The target is a bacterial MIP18 family-like domain-containing protein: MKQFVPLKLDDSENHEKPVQQELPPSDAPVVDRIIANIKTVYDPEIPVDIFSLGLIYSVRFYEETKKAEVVMTLTSPGCFAAGMIPGQVEQKVLEVPEVETVHVELTFDPPWDKSMMSEAAKLELGFW

The starting antibody Fv, with heavy (H:) and light (L:) chains each numbered sequentially, is: VH: QVQLVESGPGRVKPSQTLSLTCTVSGDSLSIIAVKWNWIRQPAGKELEWIGRINSTGSTSYNPSLKSRVTISVDRSKNEFSLTLNSVTAADTAVYFCGRARVFRGLEYWGQGTLVTVSS VL: AIQMTQSPSTLSASVGDRVTITCRASQDINNWLAWYQQKPGKAPKLLIYDVSKLQSGVPTRFSGSGSGTEFTLTISSLQPDDFASYYCQQDYYGTTFGRGTKVEIK

Structure prediction before any mutation:
């Protein structure tokens, strides 16, 4: 995620429209499997996955060190229940076998905005 | 038409537990895009947000009240409830329930119920 | 915790007056700001959300402006129905209401 705009998956529209998320095959690129695990994390106040909310700005995996780096935000810094989300992201990223360490950076620069949500999330929440 | 109605005892003794219920009609507590709130207002004073609960049962509380507050939902009755423990005279207020769509204000309010804490 | 400073605390005005109420946040609240009207013995009524967006059914004489930490509610021509208390509310750092502005008949 360059300039910290929400990471978007081109393939989110190419699937045969699964009703719920399916995990990628075990031979998929590590970053794709990291993102799939991140998609299992939900905002506690807005029950939509954090990737569809546009909370993930960047995901990187370094082969030499087996380190993952995730840059993310929250919908607002004052969301009491959402303060647990970075820890949940860390846990889900560590479930990918190739990942030995993870660093999750929380930033509000740029601050999150409703326009960062996926089109599907906007429709589900009644935003146009 | 969405309507919210608070119910519960009008008087609670000090050190006891205040319990209120908000009955919701014209809308479902399962709507993903809304949050269900409790707010109070002592006579002649400012509004104080108590907390809220969403469609999945996730709660958020005012830090000044968090140690004493529980908000819960009963989907079968389309109700959500407030419990406030160890009350004092400072908890005397009009209590409102309210509905807010995510990223918007509190667009629906109950009429409010006065709760007096006295011996 | 965010402090919401509302001014004036009381305002005397006549029908037809232009009324301005200000609300200042102790930190930038990313425009997560709403305005409410409350009449005695009644629940508050949402007027404006996102600083300037008028809630459905609210008369167009109400408007909101501002950004960052400074926000204003304006009533362009005060009507008899507008004598009430007005509250701002931020929702970026938890939820905090201003202390209110009572608009009274002069």
């Amino acid at each position: 995620m360059k300039q910290f705009v929400p990471l978007k998956l081109d393939d989110s529209e190419n699937h045969e429209k699964p009703v719920q998320q399916e995990l990628p095959p075990s031979d998929a690129p590590v970053v794709d499997r990291i993102i799939a695990n991140i998609k299992t994390v939900y905002d506690p106040e807005i029950p939509v996955d954090i990737f569809s909310l546009g909370l993930i700005y960047s995901v990187r995996f370094y082969e030499e060190t087996k380190k993952a780096e995730v840059v993310m935000t929250l919908t607002s810094p004052g969301c009491f229940a959402a303060g647990m989300i970075p820890g949940q992201v860390e846990q889900k990223v560590l479930e990918v076998p190739e990942v030995e360490t993870v660093h999750v950076e929380l930033t509000f620069d740029p601050p999150w905005d409703k326009s960062m949500m996926s089109e599907a999330a906007k429709l589900e929440l009644g935003f146009w | 038409q969405v309507q919210l109605v608070e119910s519960g005892p009008g008087r609670v003794k000090p050190s006891q537990t205040l319990s209120l219920t908000c009955t919701v009609s014209g809308d479902s507590l399962s709507i993903i895009a809304v949050k269900w709130n409790w707010i109070r207002q002592p006579a002649g004073k400012e509004l104080e947000w108590i907390g809220r609960i969403n469609s999945t049962g996730s709660t958020s509380y005012n830090p000044s009240l968090k140690s004493r507050v529980t908000i819960s939902v009963d989907r079968s009755k389309n109700e959500f409830s407030l419990t406030l423990n160890s009350v004092t005279a400072a908890d005397t207020a009009v209590y409102f329930c309210g509905r807010a769509r995510v990223f918007r204000g509190l667009e629906y309010w109950g009429q409010g119920t006065l709760v007096t804490v006295s011996s | 915790a965010i402090q919401m400073t509302q001014s004036p605390s009381t305002l005397s005005a006549s029908v037809g007056d232009r009324v301005t109420i200000t609300c200042r946040a102790s930190q930038d609240i990313n425009n997560w700001l709403a305005w409410y009207q409350q009449k005695p013995g009644k629940a508050p009524k949402l007027l404006i959300y996102d600083v300037s967006k008028l809630q459905s059914g609210v008369p167009t004489r109400f408007s909101g402006s501002g950004s960052g930490t400074e926000f204003t509610l304006t009533i362009s021509s005060l009507q008899p129905d507008d004598f009430a208390s007005y509250y701002c509310q931020q929702d970026y750092y938890g939820t905090t209401f201003g202390r209110g502005t009572k608009v009274e008949i002069k």

All structures and binding effects here are computed estimates that await experimental confirmation.

The first trial changes H:Lys35 to Arg and H:Arg101 to Leu, giving what is predicted to be a worse binder. In the starting design, H:Lys35 forms a salt bridge with target Glu45, and H:Arg101 hydrogen-bonds to the backbone of target Leu125. A leucine side chain cannot donate such a bond, and arginine is bulkier than lysine, but the variant cannot be placed reliably enough to check either explanation. The starting design remains the incumbent.

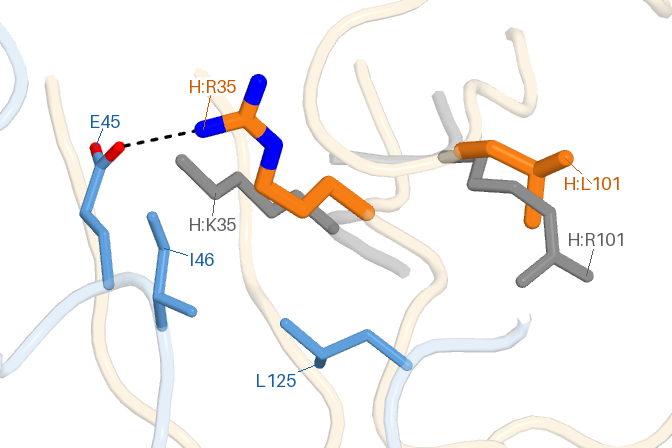
H:Lys35 to Arg and H:Arg101 to Leu, with old side chains gray, new ones orange, and target Glu45, Ile46 and Leu125 blue. Each close-up shows one of several predicted models, with close polar atoms joined by dashes; the discussion ignores those that don't recur across predictions.

The variant combining H:Phe103 to Ile, L:Asp50 to Ser and L:Tyr92 to Val is expected to lose much of its affinity. H:Phe103 ordinarily lies against target Ile46, Trp112, Lys114, Met117 and Phe127, L:Asp50 pairs with target Lys114, and L:Tyr92 covers target Ser76 and Pro77. No dependable bound structure emerges, so the removal of aromatic surface and a complementary charge is only a plausible cause. The edits are dropped.

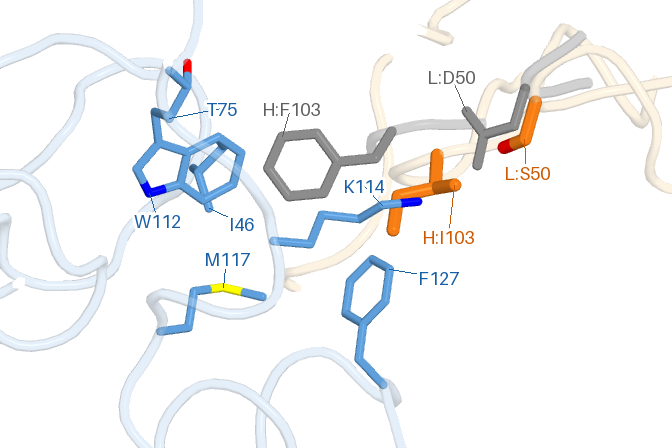
H:Phe103 to Ile and L:Asp50 to Ser, overlaid on the earlier design's pose near target Ile46, Trp112, Lys114 and Phe127.

For H:Ser58 to Thr with L:Ile29 to Val, the computed call is better. In CDR-H2, threonine keeps the hydrogen bond to the backbone of target Pro44 and extends the packing to target Glu45, presumably through its extra methyl group. Neither residue at L:29 makes steady target contact, although an indirect contribution is possible. Both edits enter the incumbent.

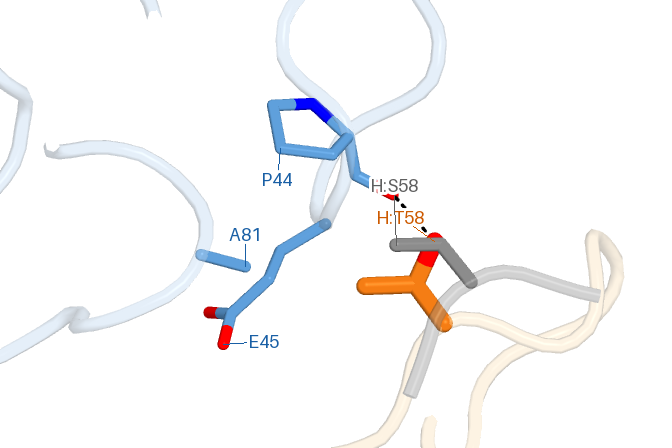
H:Ser58 to Thr beside target Pro44, Glu45 and Ala81.

Changing H:Lys35 to Gln, H:Thr56 to Ile and L:Asn30 to Arg yields a better predicted binder. H:Gln35 gives up the salt bridge and only grazes target Glu45. L:Arg30 stays against target Pro111 but here lacks asparagine's hydrogen bond to the backbone of target Trp112. Meanwhile, H:Ile56 offers target Pro47 a more hydrophobic partner, and H:Val102 gains contact with target Leu125. Nonpolar packing may outweigh the polar losses, though no edit is isolated. All three are carried forward.

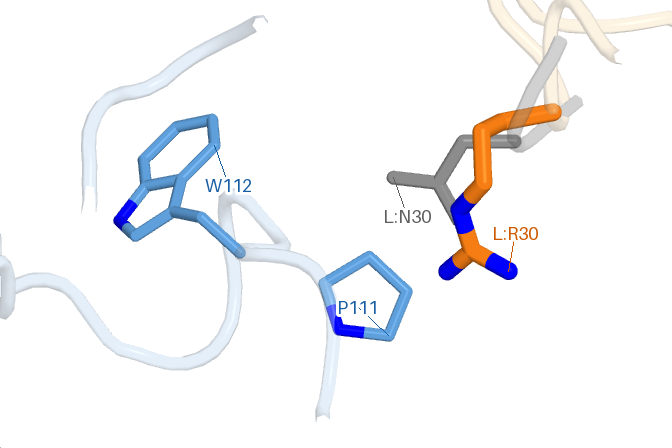
L:Asn30 to Arg beside target Pro111 and Trp112.

With H:Ile32 to Tyr and L:Trp32 to Asn, modelled affinity falls sharply. H:Tyr32 gains a hydrogen bond to the backbone of target Pro47 but leaves target Leu125, as do H:Arg101 and H:Val102. In CDR-L1, the broad indole spans target Thr75, Ser76 and Trp112, whereas the small, polar asparagine makes no lasting contact. Losses on both chains probably contribute, and the incumbent stands.

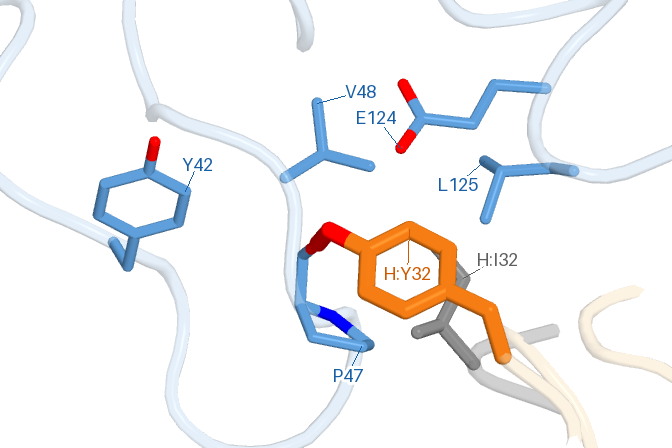
H:Ile32 to Tyr among target Tyr42, Pro47, Glu124 and Leu125.

For H:Phe103 to Ile with L:Arg30 to Leu, the prediction is far worse. H:Ile103 retains target Trp112 and Lys114, adding a hydrogen bond from its backbone to the latter, but no longer reaches target Ile46 or Met117. L:Leu30 still meets target Pro111. This suggests that a short, branched side chain cannot fill the ring's hydrophobic site, although the light-chain edit may share the cost. Neither is kept.

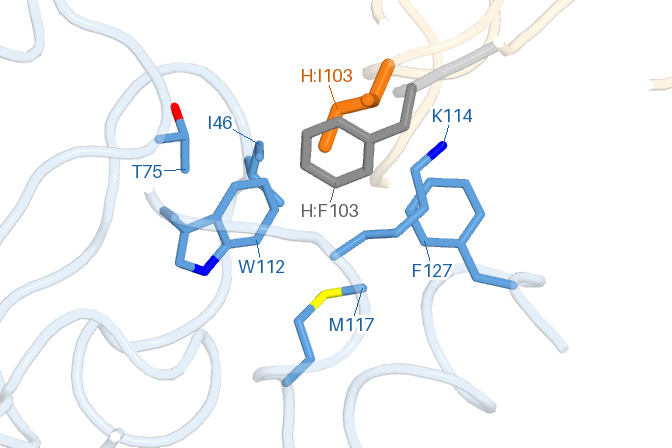
H:Phe103 to Ile among target Ile46, Trp112, Lys114 and Met117.

Editing L:Tyr92 to Leu and L:Tyr93 to Gln produces a much worse binder in the prediction. L:Leu92 preserves the backbone hydrogen bond to target Ser76 and the packing against target Ser76 and Pro77, while L:Gln93 shifts from target Pro77 to Gly78. Aromatic rings often suit proline surfaces, but these modest contact changes do not explain so large a drop. The incumbent keeps both CDR-L3 tyrosines.

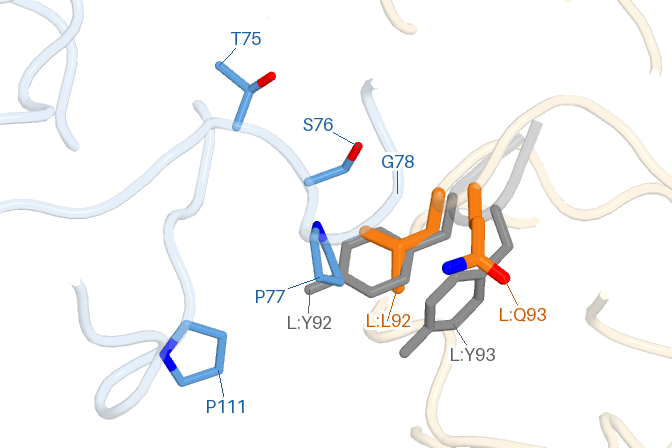
L:Tyr92 to Leu and L:Tyr93 to Gln along target Ser76, Pro77 and Gly78.

The variant carrying H:Thr58 to Leu, H:Arg101 to Met and L:Lys53 to Trp is predicted to bind far more weakly. The heavy-chain edits remove side-chain donors suited to the backbone at target Pro44 and Leu125. Tryptophan removes a positive charge near target Lys114, which might ease repulsion, but adds considerable bulk. The variant's placement is too uncertain to separate these effects, and it is set aside.

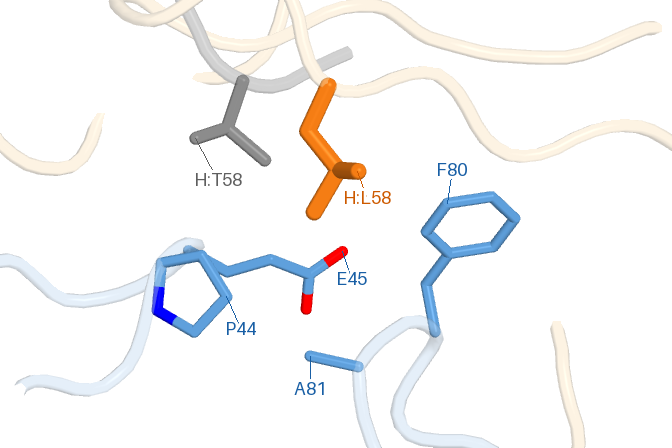
H:Thr58 to Leu near target Pro44, Glu45, Phe80 and Ala81.

For L:Trp32 to Gln, L:Asp50 to Leu and L:Tyr92 to Thr, the computed call is far worse. These edits strip away the rings covering target Thr75, Ser76, Pro77 and Trp112, along with the carboxylate paired with target Lys114. The light chain plausibly loses much of its hold, though there is no trustworthy model of the new contacts. The incumbent is unchanged.

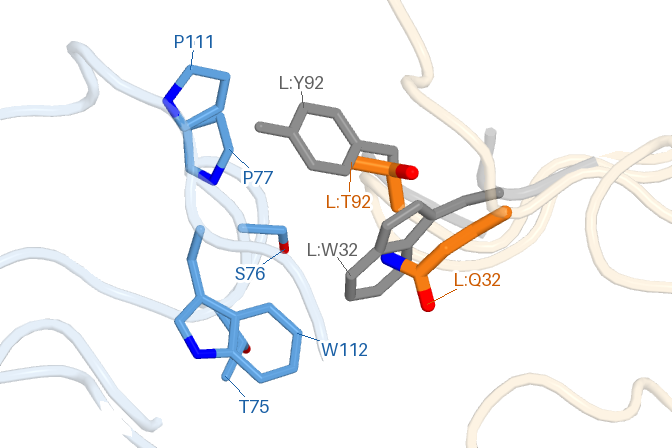
L:Tyr92 to Thr and L:Trp32 to Gln, overlaid on the earlier design's pose near target Thr75, Ser76, Pro77 and Trp112.

Changing H:Ile31 to Asn and H:Val102 to Ile is expected to make a better binder. The slightly longer side chain at H:102 rests against target Ile46, where valine met target Leu125, and may fit this hydrophobic patch more fully. H:31 has no persistent target contact before or after, so any effect there is probably indirect. The pair joins the incumbent.

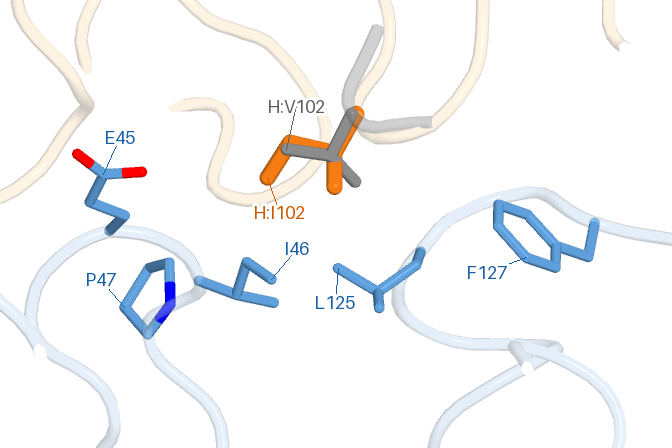
H:Val102 to Ile among target Ile46, Pro47, Leu125 and Phe127.

The variant with H:Leu106 to Ile and H:Glu107 to Asp is predicted to keep roughly the incumbent's affinity. Neither CDR-H3 position engages the target steadily in either form. Both edits also preserve chemical character, one hydrophobic and one acidic, which likely explains the tolerance. They are not adopted.

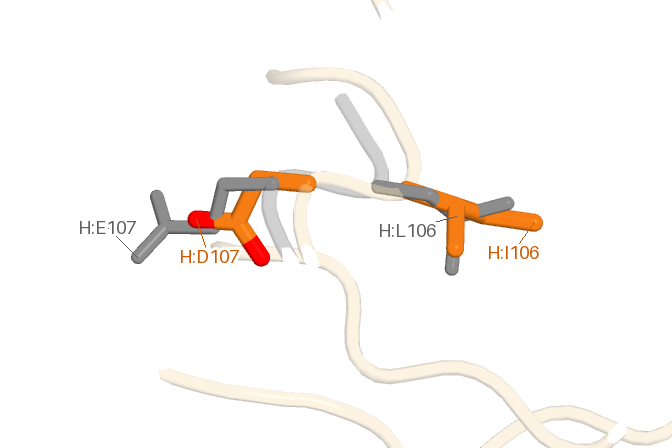
H:Leu106 to Ile and H:Glu107 to Asp, with no target residue near enough to draw.

For H:Thr58 to Leu with H:Phe103 to Leu, the modelled verdict is worse. H:Leu58 spreads across target Pro44, Glu45 and Ala81 but forfeits threonine's hydrogen bond. H:Leu103 holds target Ile46, Trp112 and Phe127 and gains target Lys114, yet loses target Met117. The added contacts apparently cannot make up for the missing hydroxyl, the missing ring, or both, so the incumbent stays.

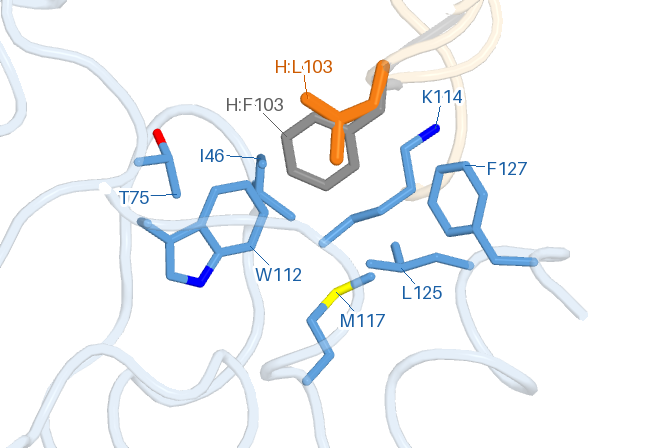
H:Phe103 to Leu among target Ile46, Trp112, Lys114, Met117 and Phe127.

Editing H:Arg104 to Met and L:Tyr93 to Val is computed to be about neutral. Arginine only brushes target Gly126 and Phe127, whereas methionine settles against that phenylalanine. L:Val93 trades target Pro77 for Gly78, and L:Trp32 loses touch with target Ser76. Either both positions are permissive, or a gain at one offsets a loss at the other. Neither edit is retained.

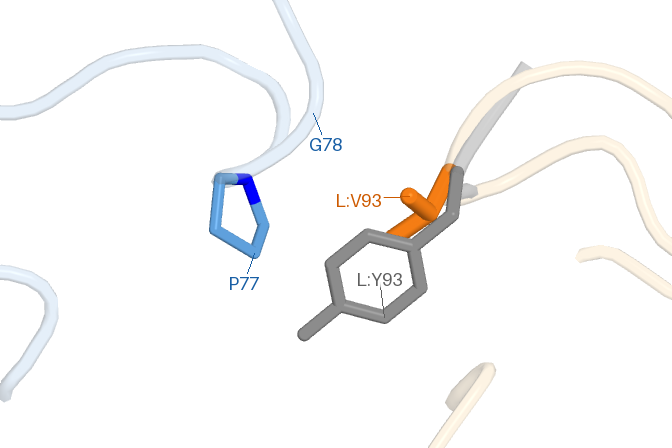
L:Tyr93 to Val beside target Pro77 and Gly78.

With H:Ile32 to Leu and L:Tyr92 to Thr, predicted affinity drops steeply. H:Leu32 keeps target Pro47 and Glu124 but loses target Leu125. L:Thr92 still bonds to target Ser76 through its backbone, but the packing against target Ser76 and Pro77 disappears. Side-chain shape thus seems to matter at one or both sites, and the edits are discarded.

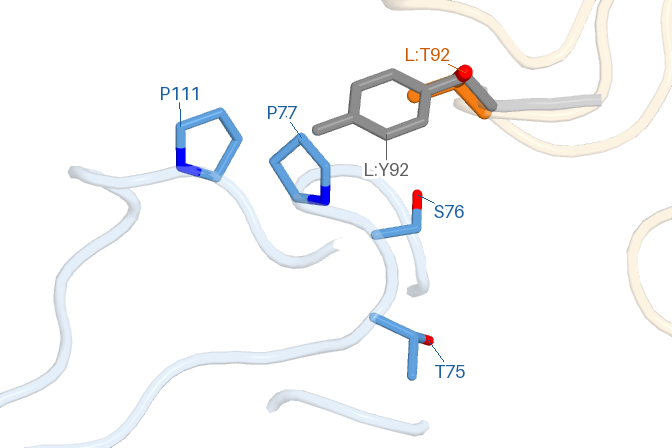
L:Tyr92 to Thr near target Thr75, Ser76, Pro77 and Pro111.

The best design overall carries H:Ile31 to Asn, H:Lys35 to Gln, H:Thr56 to Ile, H:Ser58 to Thr, H:Val102 to Ile, L:Ile29 to Val and L:Asn30 to Arg. It is predicted to bind far better than the start, with moderate confidence in the modelled interface. Its sequence is: VH: QVQLVESGPGRVKPSQTLSLTCTVSGDSLSNIAVQWNWIRQPAGKELEWIGRINSIGTTSYNPSLKSRVTISVDRSKNEFSLTLNSVTAADTAVYFCGRARIFRGLEYWGQGTLVTVSS VL: AIQMTQSPSTLSASVGDRVTITCRASQDVRNWLAWYQQKPGKAPKLLIYDVSKLQSGVPTRFSGSGSGTEFTLTISSLQPDDFASYYCQQDYYGTTFGRGTKVEIK

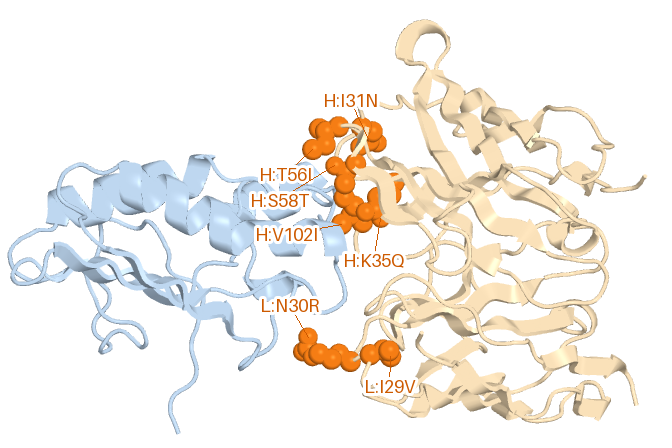
The final complex, with the target pale blue, the binder pale orange, and side chains that differ from the start as orange spheres.

Against this target, the predictions favor aromatic and aliphatic packing supported by hydrogen bonds to the target backbone, although every trial combines edits and individual preferences remain inferences. Rings are preferred at H:Phe103, among target Ile46, Trp112, Met117 and Phe127, and at L:Trp32 and L:Tyr92, along the target loop from Thr75 to Pro77. Isoleucines at H:32, H:56 and H:102 suit the surface formed by target Pro44, Ile46, Pro47 and Leu125. H:Asn54, H:Thr58 and H:Arg101 supply polar groups for the backbone, while H:Arg52 and L:Asp50 complement target Glu45 and Lys114. The salt bridge from H:35 appears dispensable, and H:106 and H:107 tolerate conservative edits. The changes to avoid are replacing those three rings with smaller side chains, reshaping H:Ile32, and exchanging the donors at H:58 and H:101 for hydrophobic residues.